# Design review: a nanobody against a saposin-like protein

The starting design was a nanobody (VHH) modelled against a mostly helical face of the saposin-like type B domain-containing protein from Hexamita inflata. All structures and outcomes described here are computed predictions, not laboratory measurements.

Target sequence: MFQLIYVMLSNEIFKIDLKCDVCVIVIDSVYAYVEDQDNEQAVTEYLGKVCEYIPQDLFNWCEQMIQTYYQVLIQEIVEGHPPYEICQSLTLC

Starting design: QVQLQESGGGLVQAGGSLRLSCAVSGIIFSDYHMYWYRQAPGKQRELVAIILIKGKTVYADSAKGRFTISRDNTKNTVYLQMDNLKPEDTAVYYCNALNLDGSYWGQGTQVTVSS

In silico complex, binder last:
């Protein structure tokens, strides 16, 4: 009983940290690997494949995050905002 | 039971203004980003404006400079102020409450802009 409750609480805390980390890593990778990050199409194409580089057990969450927030992510990335600030505005951090 | 109820639509002449409201119940409104979409006959639904939980706004190009999204967490309501309306703005306007845990839609309100 207590170990299950602890694991459930640890999972919840772990999920919160993961949301922020995955969000920041995704945006950092766009800034690192997309040559023309002012180009909305280039950013969109990279975001469509970035989750393939995320660990397999986080892939579905990465895909869900991008599908849910892609319009905000694209605009904020093209405008060059810091990754942590973008992820905070989405309440992922 | 989650409910999103749009209001404020109607018929307006080109150059006129309308203010749409979307009243939300059944969820913790302050935990959701709020979106406005529109759908004209024969077209796909398209984004108009977003207001994030902390107040940052995002606008589609067609809305920039003419439309203003705002929210009032004390009234559980999101607004869309639409100024300098054009016939091309004629559509059903939908509000959407969204976060990673859920997505909820209103039934829409008709906006008709006559030339």
């Amino acid at each position: 009983m207590f170990q299950l409750i602890y694991v459930m609480l640890s999972n919840e805390i772990f999920k919160i940290d993961l949301k922020c980390d995955v969000c920041v890593i995704v945006i950092d990778s766009v800034y690192a690997y997309v040559e023309d990050q002012d180009n909305e199409q280039a950013v969109t194409e990279y975001l469509g494949k970035v989750c393939e580089y995320i660990p397999q057990d986080l892939f579905n969450w990465c895909e869900q995050m991008i599908q849910t927030y892609y319009q905000v992510l694209i605009q904020e990335i093209v405008e060059g905002h810091p990754p942590y600030e973008i992820c905070q505005s989405l309440t992922l951090c | 039971q989650v409910q999103l109820q749009e209001s404020g639509g109607g018929l307006v002449q080109a150059g006129g203004s309308l203010r749409l409201s979307c009243a939300v119940s059944g969820i913790i409104f302050s935990d959701y980003h709020m979106y406005w979409y529109r759908q004209a006959p024969g077209k796909q639904r398209e984004l108009v404006a977003i207001i994030l939980i902390k107040g940052k706004t995002v606008y589609a190009d067609s809305a920039k400079g003419r439309f203003t999204i705002s929210r009032d967490n004390t009234k559980n309501t999101v607004y869309l102020q639409m100024d300098n309306l054009k016939p091309e703005d004629t559509a059903v306007y939908y509000c959407n409450a969204l976060n990673l845990d859920g997505s909820y839609w209103g039934q829409g309100t008709q906006v008709t802009v006559s030339s």

Numbering is sequential along each chain, with no antibody scheme applied. The binder's CDR2 supplied much of the interface: Ile50 and Leu52 met target Val72, Ile53 and Lys54 lay against target Thr91, Val58 touched target Gln75, and Lys56 formed a salt bridge with target Glu76. His33 in CDR1 rested on target Tyr69 and Leu90, and framework Leu47 on target Gln71. In CDR3, Leu98 and Leu100 covered target Thr68.

## Leu52→Tyr

Binder Leu52 sat against target Val72, Ser89 and Leu90. With tyrosine there, predicted affinity was compromised. The candidate had no reliable pose; a larger, more polar ring may fit this mostly nonpolar patch poorly.

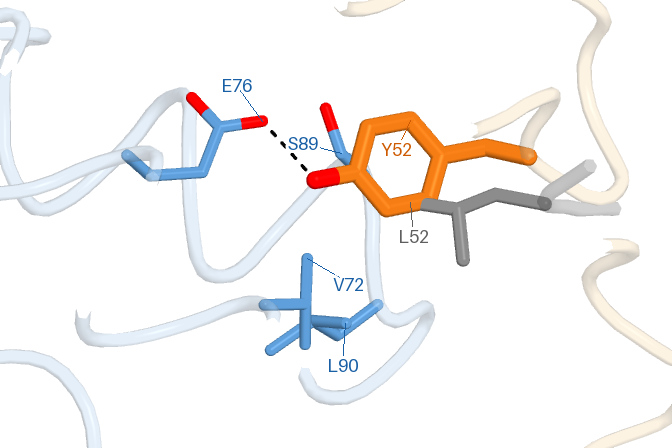
Leu52→Tyr, with the old side chain gray, the new one orange, and target Val72, Glu76, Ser89 and Leu90 blue. In every panel, a dashed line is a polar contact in that particular model; the description keeps to bonds found in a majority of the models.

## Thr57→Leu/Asn99→Asp

Binder Thr57 had no consistent contact, and Asn99 only grazed target Thr68 and Tyr69. Computed affinity was lower than for the starting design. The candidate's placement was uncertain, and the sparse original contacts did not explain the loss.

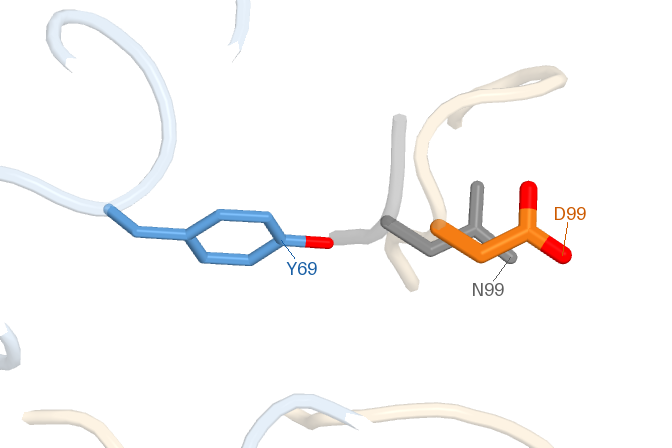
Asn99→Asp beside target Tyr69.

## Leu100→Met

Binder Leu100 touched target Thr68 and Tyr69 and made a backbone hydrogen bond to Gln64. The predicted outcome for binding was an improvement, and this candidate became the working design. Met100 kept those contacts, added packing against target Trp61, Gln64 and Met65, and gained a backbone hydrogen bond to Tyr69. Its longer, flexible side chain probably reached hydrophobic surface that branched leucine covered less well.

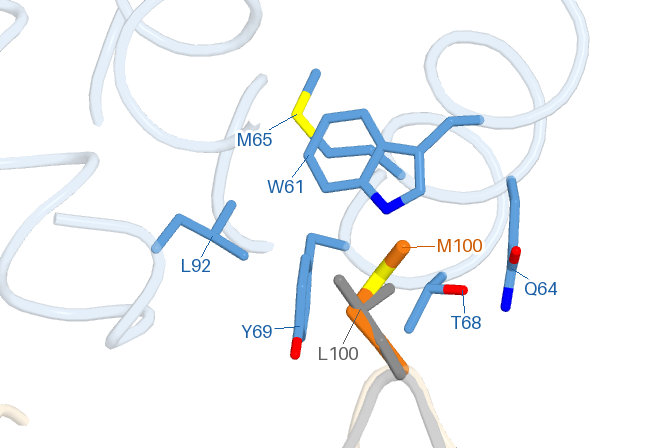
Leu100→Met among target Trp61, Gln64, Met65, Thr68 and Tyr69.

## Asp31→Glu/Val58→Tyr

Binder Asp31 had no stable partner, while Val58 touched target Gln75. The pair seemed to help modelled binding and was kept. Glu31 remained unengaged, whereas Tyr58 spread across target Val72, Gln75 and Glu76 and hydrogen-bonded to Glu76. The broad ring was the likelier contributor, although neither change was tested alone.

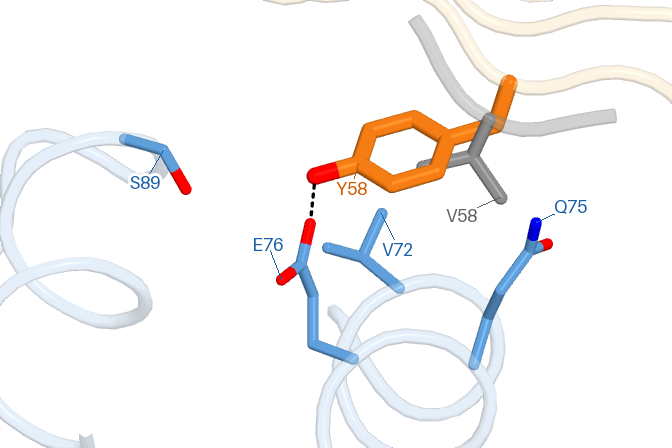
Val58→Tyr beside target Val72, Gln75 and Glu76.

## Lys54→Gln/Tyr58→Arg

In the working design, Lys54 hydrogen-bonded to the backbone of target Gln88, and Tyr58 covered target Val72, Gln75 and Glu76. These changes were predicted to render the binder far less potent, and no dependable pose emerged. Arginine might pair with Glu76 in principle, but perhaps could not replace the ring's packing. Losing the lysine may also have mattered.

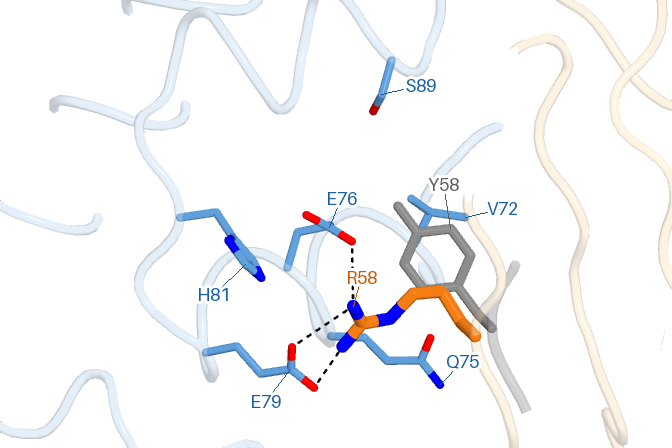
Tyr58→Arg with target Val72, Gln75, Glu76 and Glu79.

## Ile53→His/Tyr58→Asn

Binder Ile53 rested on target Thr91, and Tyr58 on the helix bearing target Val72. Predicted affinity was severely compromised. The binder could not be placed with confidence; both changes exchanged hydrophobic surface for polar groups, which plausibly weakened CDR2 packing.

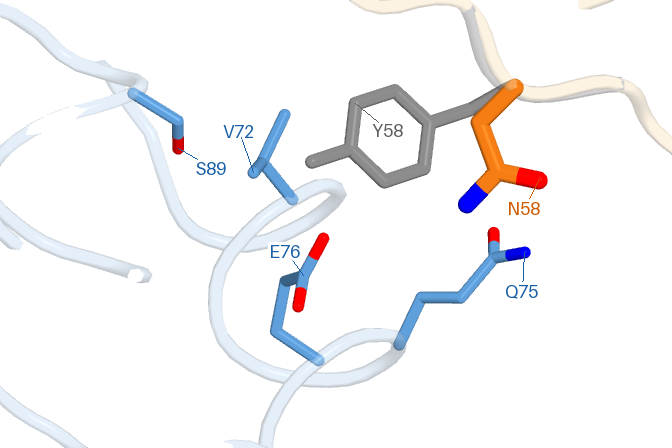
Tyr58→Asn, laid onto the earlier design's pose, near target Val72, Gln75 and Glu76.

## His33→Asn/Leu52→Met

Binder His33 lay against target Tyr69 and Leu90, hydrogen-bonding to the former and to the latter's backbone. Leu52 also touched Leu90. Computed affinity was far lower than for the working design, with no trustworthy pose. Asparagine may have been too small to reproduce histidine's contacts, or methionine may have fitted less snugly than leucine.

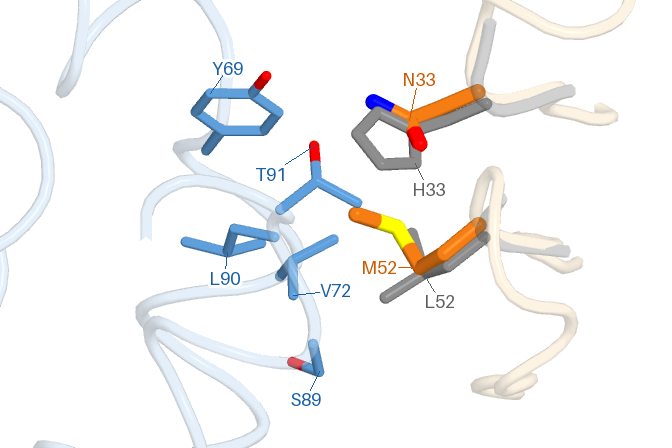
His33→Asn/Leu52→Met with target Tyr69, Val72, Ser89 and Leu90.

## Lys54→Leu/Tyr58→His

Binder Lys54 and Tyr58 made hydrogen bonds to the target's Gln88 backbone and Glu76, respectively. The predicted outcome was a steep decline in binding, and the new contacts were unresolved. Histidine's smaller, more polar ring may have covered the helix poorly, though this candidate alone could not separate the two changes.

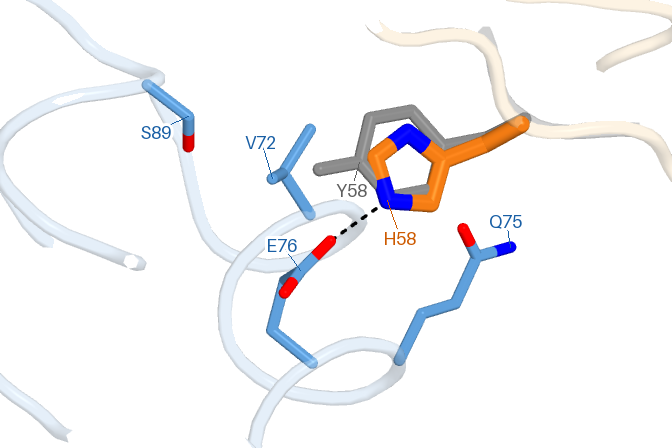
Tyr58→His beside target Val72, Gln75 and Glu76.

## Tyr35→Asp/Leu52→Pro

Binder Tyr35 brushed target Thr68, Tyr69, Gln71 and Val72, while Leu52 sat on Val72, Ser89 and Leu90. The pair seemed to hurt modelled binding badly, leaving no convincing pose. Proline could have distorted CDR2, and aspartate could have put an unpaired charge at the interface.

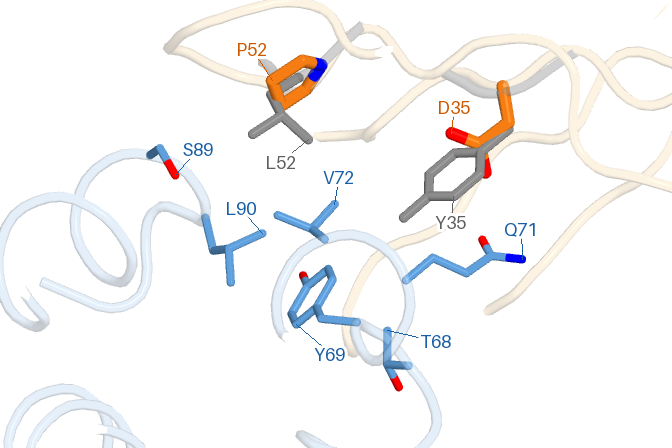
Tyr35→Asp/Leu52→Pro, laid onto the earlier design's pose, with target Thr68, Tyr69, Val72 and Leu90.

## Leu52→Phe/Tyr58→Arg

Binder Leu52 and Tyr58 both contacted target Val72. Replacing them was expected to make the binder much less potent. No pose was secure enough to interpret, but crowding at position 52 and lost ring packing at 58 would both fit the earlier results.

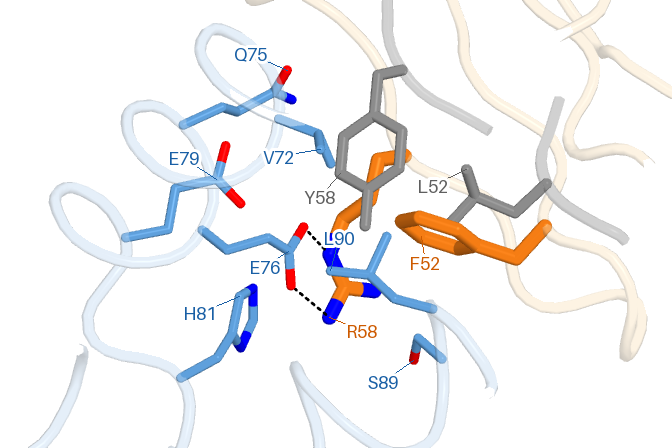
Leu52→Phe/Tyr58→Arg with target Val72, Gln75, Glu76, Ser89 and Leu90.

## Tyr58→Arg/Met100→Leu

Binder Tyr58 spanned target Val72, Gln75 and Glu76, and Met100 reached target Trp61 and Met65. Predicted affinity was heavily compromised, and the binding geometry became uncertain. Because Leu100 had supported a defined interface in the starting design, arginine was the stronger suspect.

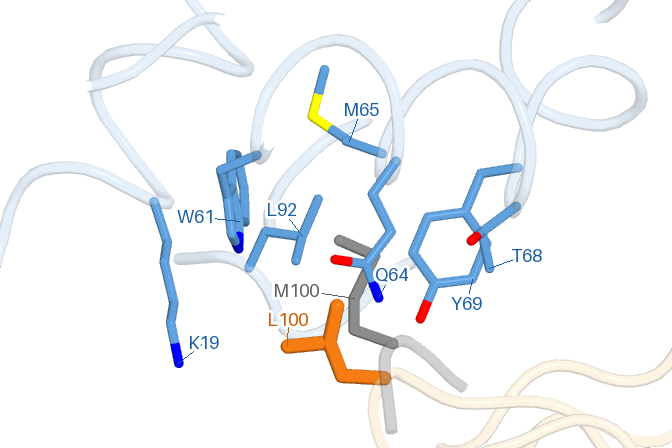
Met100→Leu, laid onto the earlier design's pose, near target Trp61, Met65 and Tyr69.

## His33→Gln/Met100→Trp

Binder His33 bridged target Tyr69 and Leu90, while Met100 occupied the patch around target Met65. Computed affinity fell far below the working design's, and no clear pose was found. Tryptophan may have been too bulky and rigid, and glutamine may have missed the histidine ring's packing.

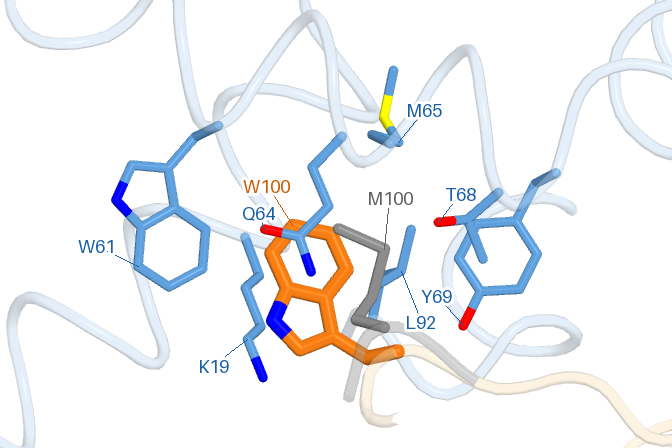
Met100→Trp among target Trp61, Gln64, Met65, Thr68 and Tyr69.

## Ile50→Gln

Binder Ile50 pressed against target Val72. The predicted outcome of this single change was a large decline in binding. The pose was unreliable, but a polar amide facing valine would probably shed water without gaining a hydrogen-bond partner.

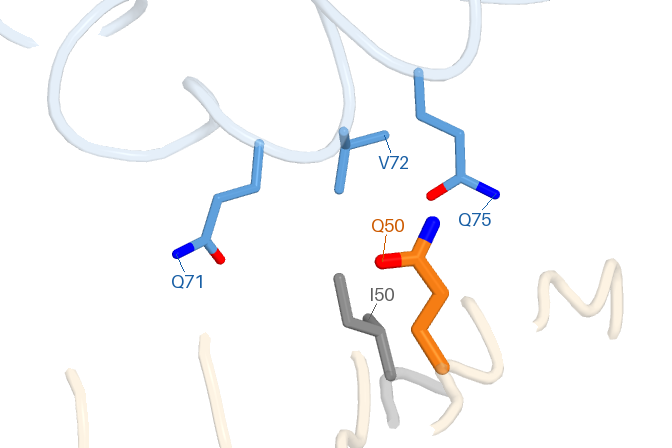
Ile50→Gln beside target Gln71, Val72 and Gln75.

## Ile53→Val/Lys54→Leu

Binder Ile53 touched target Thr91, and Lys54 bonded to the backbone of target Gln88. The pair seemed to help predicted binding and entered the working design. Val53 still met Thr91, while Leu54 lost the hydrogen bond and only skimmed Gln88 and Thr91. These contacts did not explain the gain. Leucine's acceptance here did suggest that histidine was the main liability in Lys54→Leu/Tyr58→His.

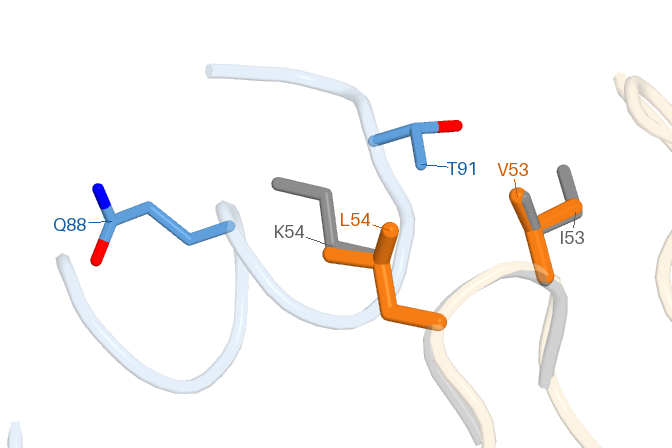
Ile53→Val/Lys54→Leu beside target Gln88 and Thr91.

## Tyr58→Phe/Ser103→Asp

Binder Tyr58 combined helix packing with a hydrogen bond to target Glu76; Ser103 had no persistent contact. The changes were predicted to render the binder more potent, and both were carried forward. Phe58 still covered target Val72, Gln75 and Glu76 without the hydrogen bond, suggesting that the ring mattered more than the hydroxyl. Asp103 found no steady partner, although an indirect contribution remained possible.

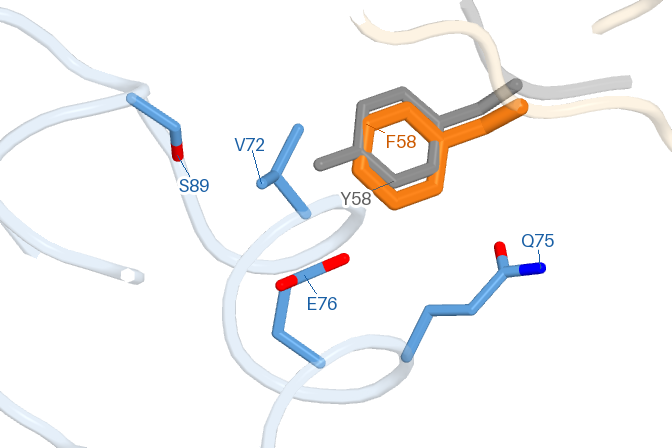
Tyr58→Phe with target Val72, Gln75 and Glu76.

## Val53→Ile/Met100→Leu

Binder Val53 met target Thr91, and Met100 contacted target Trp61, Gln64, Met65, Thr68 and Tyr69. Restoring both starting residues compromised predicted affinity. Ile53 retained Thr91, and Leu100 kept the backbone hydrogen bonds and all packing partners except Met65. That missing contact was a plausible cause, consistent with the earlier gain from methionine alone.

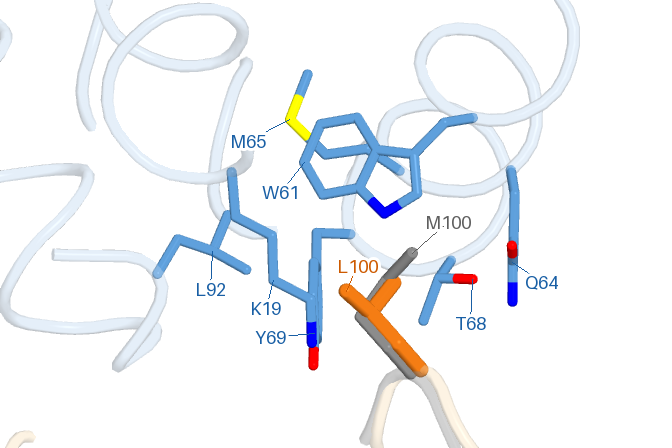
Met100→Leu among target Trp61, Gln64, Met65, Thr68 and Tyr69.

## Ile50→Leu/Phe58→Leu

Binder Ile50 and Phe58 shared target Val72, with Phe58 extending to Gln75 and Glu76. Computed affinity was lower than for the working design. Leu50 still touched Val72, and Leu58 kept Val72 and Gln75 but lost Glu76. Reduced helix coverage may have been responsible, though the altered branching at position 50 could also have contributed.

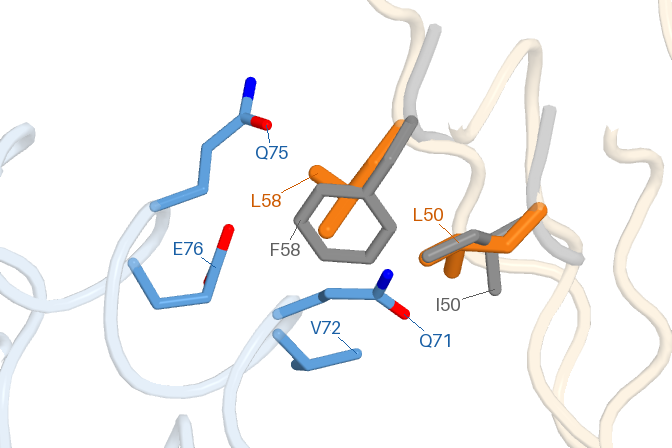
Ile50→Leu/Phe58→Leu with target Gln71, Val72, Gln75 and Glu76.

## The final design and what the target favored

The best design was the Tyr58→Phe/Ser103→Asp candidate. Relative to the start, it carried Asp31→Glu/Ile53→Val/Lys54→Leu/Val58→Phe/Leu100→Met/Ser103→Asp. Its predicted binding was far better, and its interface was modelled with confidence.

Final design: QVQLQESGGGLVQAGGSLRLSCAVSGIIFSEYHMYWYRQAPGKQRELVAIILVLGKTFYADSAKGRFTISRDNTKNTVYLQMDNLKPEDTAVYYCNALNMDGDYWGQGTQVTVSS

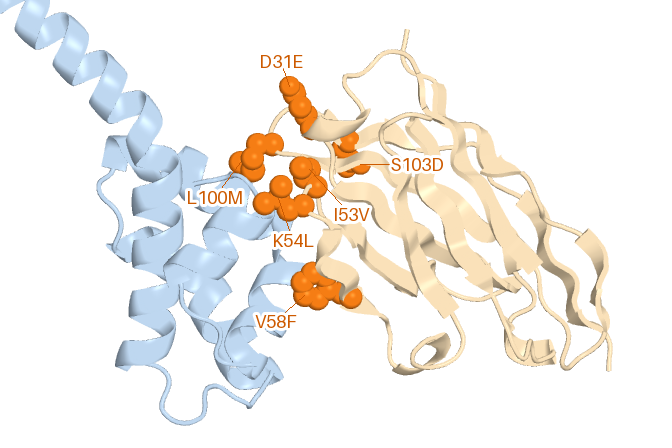
The final complex, with the target pale blue, the binder pale orange, and side chains that differ from the start as orange spheres.

The predictions favored closely fitted hydrophobic side chains along the target's helices. At binder position 100, that meant methionine reaching target Trp61 and Met65, the only gain isolated by a single change. At 58, it meant phenylalanine or tyrosine spanning target Val72, Gln75 and Glu76. Binder Ile50 and Leu52 were best left against target Val72, and His33 against target Tyr69 and Leu90, although His33 was only ever changed alongside another residue.

Binder Val53 on target Thr91 supported this core, as did contacts never varied: binder Lys56's salt bridge to Glu76, Tyr37's hydrogen bond to Gln71, and Leu98's packing against Thr68. The hydrogen bonds from positions 54 and 58 appeared dispensable.

The predictions most directly disfavored glutamine at 50 and tyrosine at 52. Paired changes also argued, less conclusively, against arginine, asparagine, histidine or leucine at 58, tryptophan at 100, aspartate at 35, amide side chains at 33, and methionine, phenylalanine or proline at 52.